# A nanobody at the helix and strand edge of an acetyltransferase

A lysine projects from a helix of the target, an acetyltransferase from Bacillales, offering a binder both a positive charge and a hydrocarbon stem. The binder here is a 120-residue nanobody.

Target sequence: MIIRKAIPTDAERLIVLMKHVEESKHMLYEPGERQTTSEQLEKRLTSSSEETVVFVAEEQTDLIGYLFAIGDTVKRKQHSVYLVIGVHQHCRAKGTGTQLLRAVETWAIDKMLHRIELTVLEKNTAAIALYKKMGFIVEGVKRDSICMDGEYANELYMAKLLKHASIQ

Starting nanobody: QVQLQESGGGLVQAGGSLRLSCAASGSTSNIQAMDWDRQAPGKQRELVATITRNDYTIYADSVKGRFTISRDNAKNTVYLQMNSLKPEDTAVYYCNAQAYGESRSTENYWGQGTQVTVSS

Predicted complex (target, then binder):
Amino acid sequence: MIIRKAIPTDAERLIVLMKHVEESKHMLYEPGERQTTSEQLEKRLTSSSEETVVFVAEEQTDLIGYLFAIGDTVKRKQHSVYLVIGVHQHCRAKGTGTQLLRAVETWAIDKMLHRIELTVLEKNTAAIALYKKMGFIVEGVKRDSICMDGEYANELYMAKLLKHASIQ
Amino acid sequence: QVQLQESGGGLVQAGGSLRLSCAASGSTSNIQAMDWDRQAPGKQRELVATITRNDYTIYADSVKGRFTISRDNAKNTVYLQMNSLKPEDTAVYYCNAQAYGESRSTENYWGQGTQVTVSS
Repeated sequence: MIIRKAIPTDAERLIVLMKHVEESKHMLYEPGERQTTSEQLEKRLTSSSEETVVFVAEEQTDLIGYLFAIGDTVKRKQHSVYLVIGVHQHCRAKGTGTQLLRAVETWAIDKMLHRIELTVLEKNTAAIALYKKMGFIVEGVKRDSICMDGEYANELYMAKLLKHASIQ
Repeated sequence: QVQLQESGGGLVQAGGSLRLSCAASGSTSNIQAMDWDRQAPGKQRELVATITRNDYTIYADSVKGRFTISRDNAKNTVYLQMNSLKPEDTAVYYCNAQAYGESRSTENYWGQGTQVTVSS
């Protein structure tokens, strides 16, 4: 398994993977809701951005995981990035999420970011366990923020505050 | 910074109960959440329950209705009451504390673990 930054030619395979991950019903989009085309994603990946990065996990020419780190252009929030993570259902026991989170943390520390954050469904206890293992702390409950199959569900706010090497 | 000491593990018959304790000492004022995790032989560690600083609780689906996490702030101690135990609950149970450090970075602290064995 190789963790690397996404390149524009990943777009088609990445869209397929994103749609697959959404079938778990643990992501923001419902199964089938995503309308993003490979051309739209390719254009996004072609654009360079200091505040955003996309990582992919690749195994034997297959994409098996992704992580979007989305920064903010607002000066008061530029110390922080928001994460969206997806792992192929058949690859969740392979440490794919752990490796993606390590990659983004290294990138964030190199960029001198202070904070990485995400939201996660309260019922997604496997993801919550992964994030806590990686040092994310639950900061709060976003009540009734998702409606699924006619029932409201909570999300959790989680974040990790990053440690930087001191300059003596 | 934070030391965690687990106790209360042991051998119990299916259907029985155990209460685990995790006492925190050291720099406990910045603890934001405390968890119980477990690891069965040959399996990955999994979250069992968490309790946040404001008493919000989260449970794994496999233990909902059977396990209860609670906290005694005067003793800096978190408990896991485990009822209606099943052989599938056999694992090493680990306590975890999540805190902000002096540099405002997030820190994880782990206990050594306590064995719970549920016989059929």

All structures and binding outcomes described here are computed predictions, not experimental measurements. Numbering is sequential along each chain and follows no antibody scheme.

At the start, that lysine, target Lys132, forms a salt bridge with Asp35 of the binder's CDR1. Binder Tyr56 in CDR2 reaches target Glu122, while Gln98 and Thr106 in CDR3 lie against target Ile137 on a neighboring strand. Each design is made from the template, the best design so far, and compared with it.

## 1. Q98Y

Carrying Q98Y, the nanobody is predicted to bind far more weakly than the template. Binder Gln98 hydrogen-bonds to the target's Lys132 side chain and the backbone of Lys132 and Phe136. Tyrosine adds packing but retains only the bond to the Lys132 backbone, suggesting that a ring poorly replaces the amide.

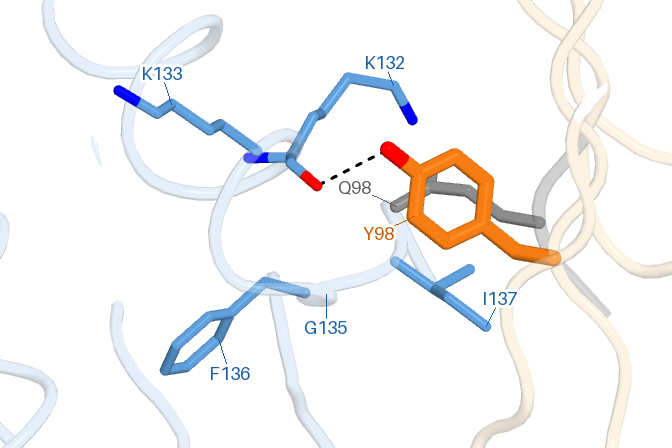
Q98Y is shown with the old side chain gray, the new one orange, and target residues including Lys132, Phe136 and Ile137 blue. These views use one predicted model apiece and draw its polar contacts as dashes; a bond that most other predictions lack is treated as absent in the text.

## 2. Q98R and S103Y

The computed binding call for Q98R with S103Y is a large loss. Arginine cannot accept hydrogen bonds as glutamine does, and may be repelled by target Lys132. Binder Ser103 only grazes target Lys163. No reliable complex emerges to separate their effects.

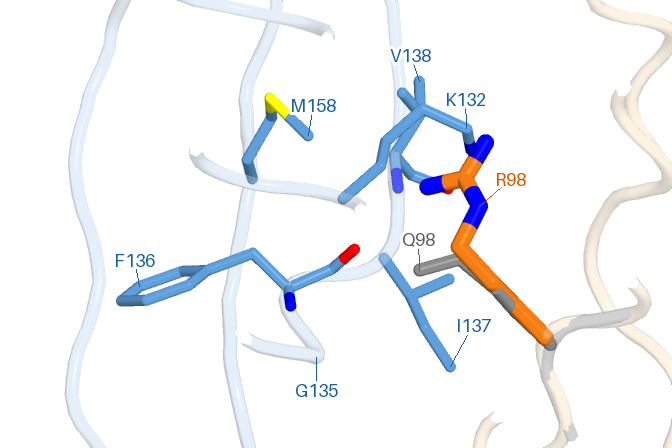
Q98R is overlaid on the template's pose near target Lys132, Phe136 and Ile137.

## 3. Y56G and Y100F

As a variant of the template, Y56G with Y100F is a much weaker binder in prediction. Glycine removes the hydrogen bond to target Glu122 and the ring against Val141 and Leu156, plausibly a greater sacrifice than the hydroxyl of binder Tyr100, whose side chain rests on target Leu161. The variant's placement is uncertain.

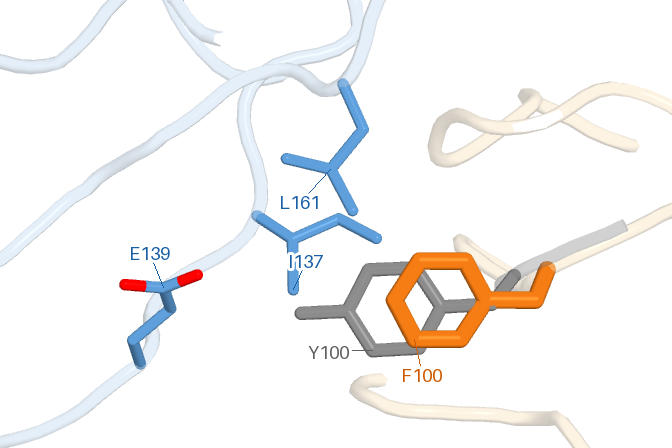
Y100F is superimposed on the template's pose beside target Ile137, Glu139 and Leu161.

## 4. A33F and T52S

Carrying A33F and T52S, the nanobody is expected to bind much less well. Binder Ala33 skims target Lys132, so phenylalanine might crowd it, while serine trims a side chain resting on target Val138. Without a dependable structure, both explanations remain conjecture.

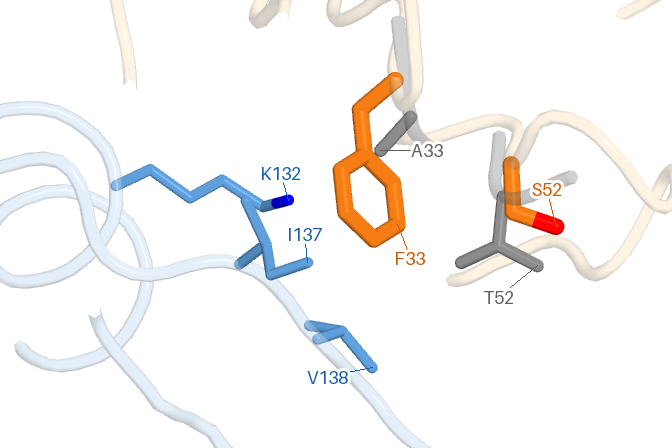
A33F and T52S appear with target Lys132, Ile137 and Val138.

## 5. Y56K and R104T

The binding prediction for Y56K with R104T is a heavy loss. Lysine could in principle pair with target Glu122, but it forfeits the tyrosine's flat packing surface. Binder Arg104 hardly reaches target His114 and Leu161. The new contacts cannot be assigned with confidence.

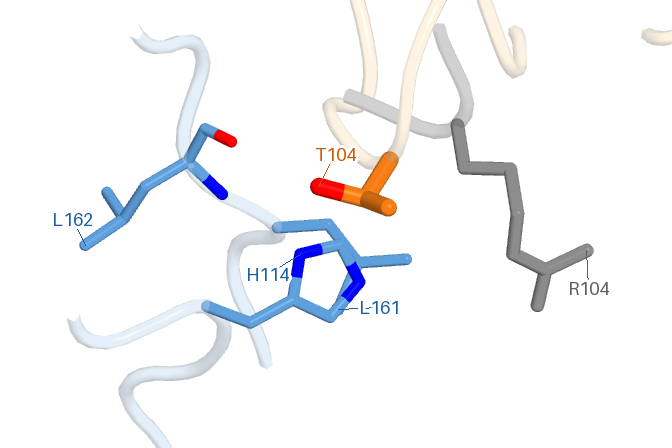
R104T is laid onto the template's pose near target His114, Leu161 and Leu162.

## 6. D35R and S105Y

As a variant of the template, D35R with S105Y is modelled as a far weaker binder. Reversing the charge that pairs with target Lys132 probably turns attraction into repulsion. Tyrosine also adds bulk where binder Ser105 meets target Lys163, and no settled binding geometry distinguishes these causes.

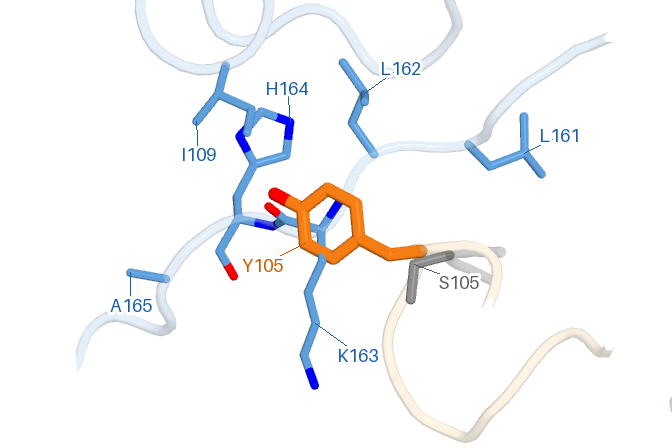
S105Y is overlaid on the template's pose beside target Leu162, Lys163 and His164.

## 7. R53I and Q98N

Carrying R53I and Q98N, the nanobody is predicted to be a weaker binder. Neither residue at binder position 53 steadily contacts the target. The shorter amide at 98 still engages target Lys132 and Ile137 but loses the backbone hydrogen bonds, suggesting that reach matters. A new bond from binder Asn108 to the target's Lys133 backbone apparently does not compensate.

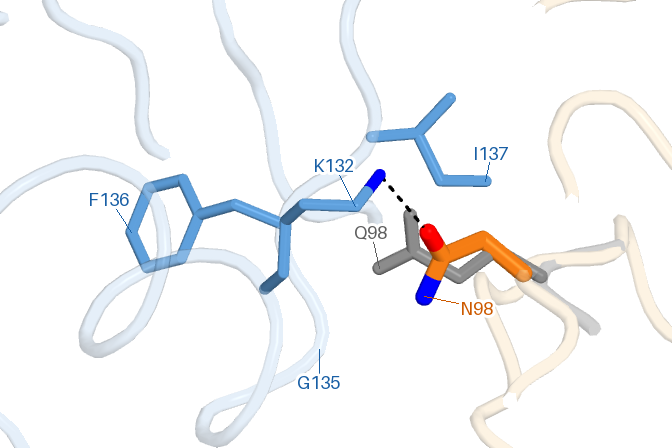
Q98N appears with target Lys132, Gly135, Phe136 and Ile137.

## 8. Y59P and Y100W

The computed call for Y59P with Y100W is a large loss of binding. Binder Tyr59 scarcely meets target Thr125, but proline could distort the nanobody's backbone. Tryptophan may be too large where binder Tyr100 lies on target Leu161. The modelled complex is too uncertain to decide.

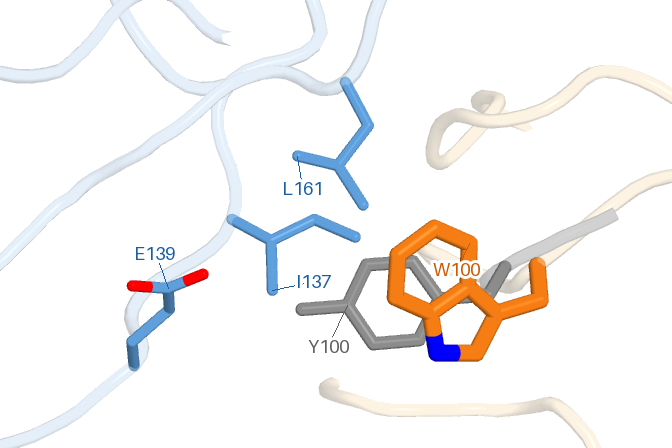
Y100W is superimposed on the template's pose near target Ile137, Glu139 and Leu161.

## 9. Q32N

As a variant of the template, Q32N is predicted to be a stronger binder, and it becomes the new template. Glutamine leans on target Ile137, whereas asparagine merely brushes that strand, so local contacts do not explain the gain.

Elsewhere, binder Asp37 gains a salt bridge with target Lys132, a plausible source of the benefit. Binder Leu47 trades target Ala129 for Thr125, binder Tyr56 trades target Leu156 for Arg143, and binder Thr52 leaves target Val138.

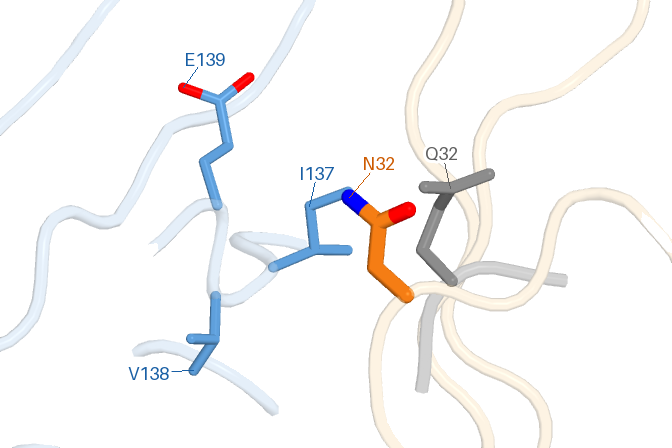
Q32N is shown beside target Ile137, Val138 and Glu139.

## 10. Q98R and R104Y

Carrying Q98R and R104Y, the nanobody is expected to bind far more weakly. In this template, binder Gln98 bonds to the target's Val138 backbone and lies against Lys132 and Ile137, while binder Arg104 remains peripheral. Arginine at 98 may suit neither the space nor the charge, though no trustworthy arrangement shows this.

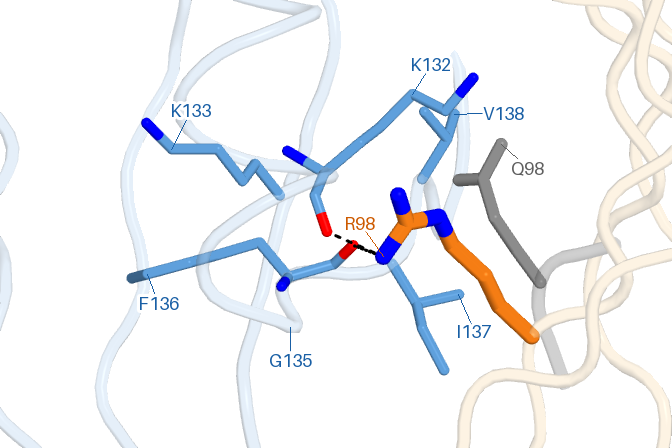
Q98R appears among target Lys132, Ile137 and Val138.

## 11. R104A and N108G

The predicted binding call for R104A with N108G is a steep loss. Alanine replaces a residue with little target contact, but binder Asn108 rests on target Lys132 and bonds to the Phe136 backbone. Glycine may sacrifice that support and loosen CDR3. How the variant sits is unresolved.

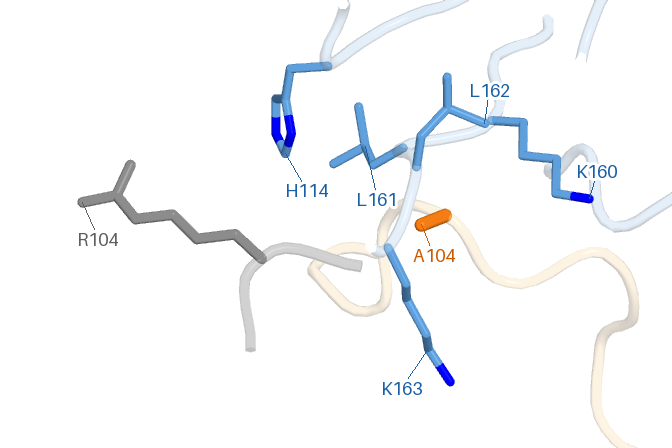
R104A is laid onto the template's pose near target His114 and Leu161.

## 12. N96S and Q98R

As a variant of the template, N96S with Q98R is computed to bind much more weakly. Binder Asn96 only grazes target Lys132, so suspicion falls on losing the glutamine's bond to target Val138. However, no reliable pose results, and Q98R again comes with another change.

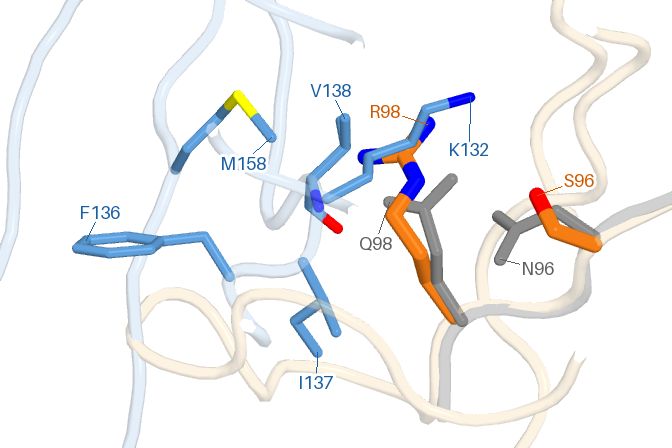
Q98R and N96S are overlaid on the template's pose by target Lys132, Ile137 and Val138.

## 13. I58V and N108L

Carrying I58V and N108L, the nanobody is predicted to bind more strongly, and both changes enter the template. Valine preserves isoleucine's contacts with target Glu122 and Leu156. Leucine gives up the bond to the target's Phe136 backbone and nestles against Lys132 and Gly135, while binder Gln98 gains packing on target Val138. Nonpolar cover for the lysine's stem may help, although neither change is tested alone.

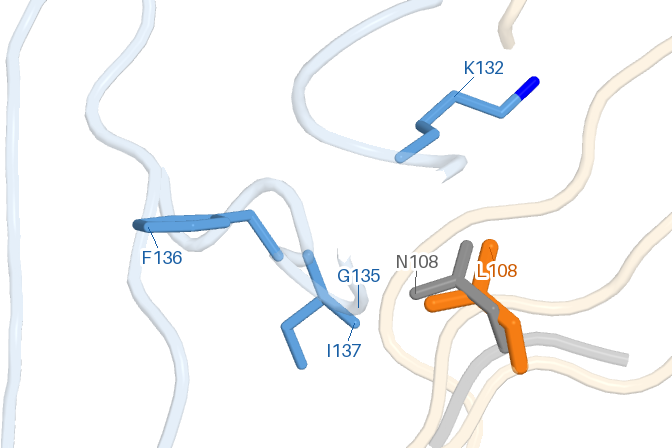
N108L is shown with target Lys132, Gly135 and Phe136.

## 14. Q98Y

The computed binding call for Q98Y in this template is a large loss. Glutamine here fits against target Lys132, Ile137 and Val138 while bonding to the Val138 backbone. The tyrosine variant finds no convincing placement, consistent with a need for a slender polar side chain.

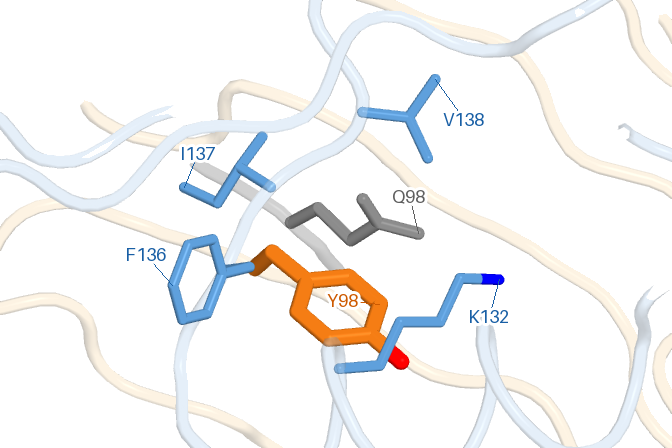
Q98Y appears beside target Lys132, Ile137 and Val138.

## 15. N32M and Y56H

As a variant of the template, N32M with Y56H is modelled as a stronger binder, and both changes are carried forward. Methionine extends asparagine's contact with target Ile137 to Glu139. Histidine keeps the hydrogen bond to target Glu122 and the packing on Val141, but relinquishes Asn154 and Arg143.

Binder Asn96 gains a hydrogen bond to target Lys132, while binder Thr106 loses its backbone-to-backbone bond with target Leu161. Better coverage of the strand and lysine may outweigh the losses, but the credit belongs to the pair.

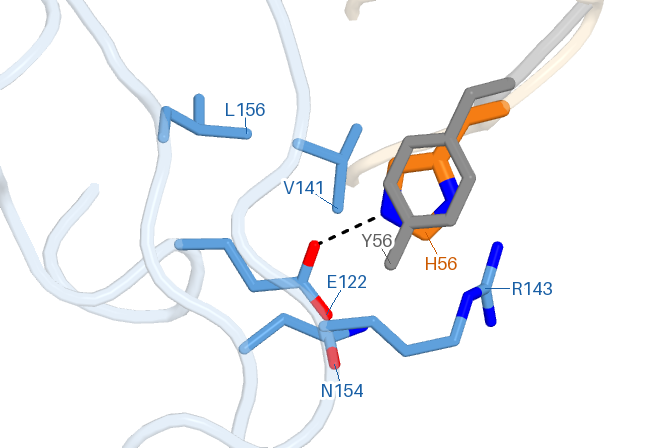
Y56H is shown with target Glu122, Val141, Arg143 and Asn154.

## 16. D35M and T106V

Carrying D35M and T106V, the nanobody is expected to be a far weaker binder. Methionine cannot form the salt bridge with target Lys132. Valine mimics threonine's shape but lacks a hydroxyl for the target backbone at Gly135 and Leu161. Either loss could be responsible, and the variant's geometry is undetermined.

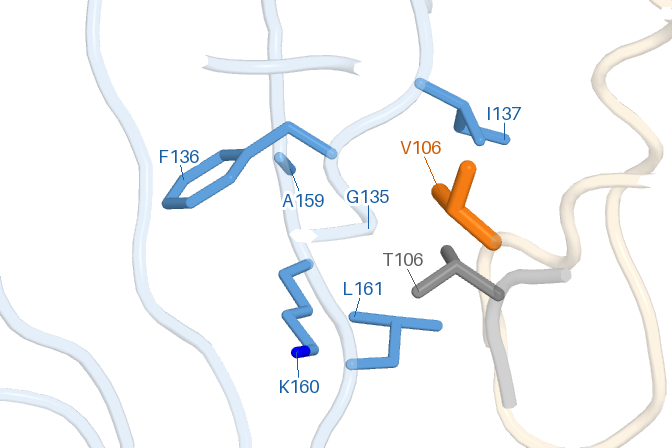
T106V is superimposed on the template's pose near target Gly135, Ile137 and Leu161.

## 17. H56Y and L108N

The predicted binding call for H56Y with L108N is a large loss. The restored tyrosine still bonds to target Glu122, while asparagine exchanges leucine's packing for a bond to the target's Lys132 backbone. Binder Met32, Asn96 and Gln98 respectively lose packing on target Glu139, the bond to Lys132 and packing on Val138. Both restored residues occur in earlier templates, so their worth may depend on their neighbors.

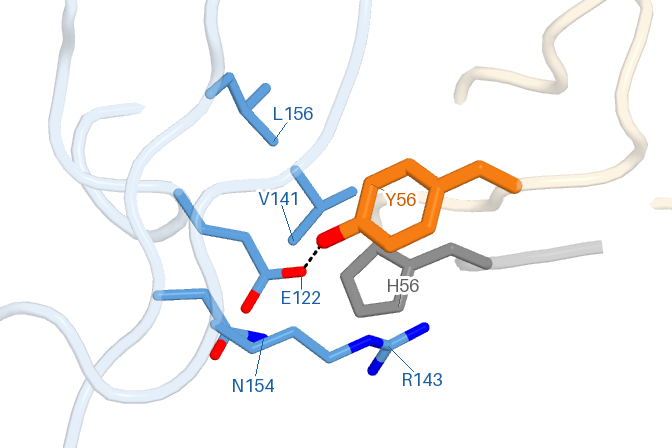
H56Y appears beside target Glu122, Val141 and Leu156.

## What the target asks of a binder

Design 15 is the best overall. It differs from the start by Q32M, Y56H, I58V and N108L, and is predicted to bind far better, with a confidently modelled interface.

Final nanobody: QVQLQESGGGLVQAGGSLRLSCAASGSTSNIMAMDWDRQAPGKQRELVATITRNDHTVYADSVKGRFTISRDNAKNTVYLQMNSLKPEDTAVYYCNAQAYGESRSTELYWGQGTQVTVSS

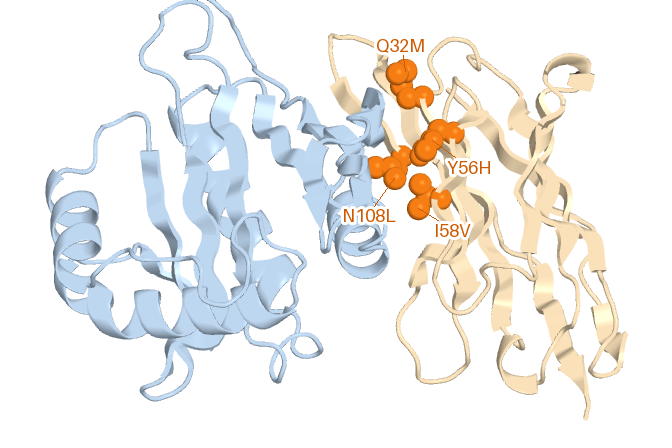
The final complex shows the target pale blue, the binder pale orange, and side chains differing from the start as orange spheres.

The predictions favor surrounding target Lys132 with complementary chemistry: binder Asp35 and Asp37 for its charge, Asn96 for a hydrogen bond, and Leu108 for nonpolar packing. Around target Ile137, they favor binder Gln98 and Thr106, whose polar groups reach the target backbone, with Met32 and Tyr100 covering the adjacent surface. At binder position 56, they favor a ring that can hydrogen-bond to target Glu122 while resting on Val141.

The clearest change to avoid is tyrosine at binder position 98, which fares badly on its own in different templates. Paired changes also argue, less directly, against arginine or a shorter amide there, and against losing the acid at 35, the ring at 56, the hydroxyl at 106 or the side chain at 108.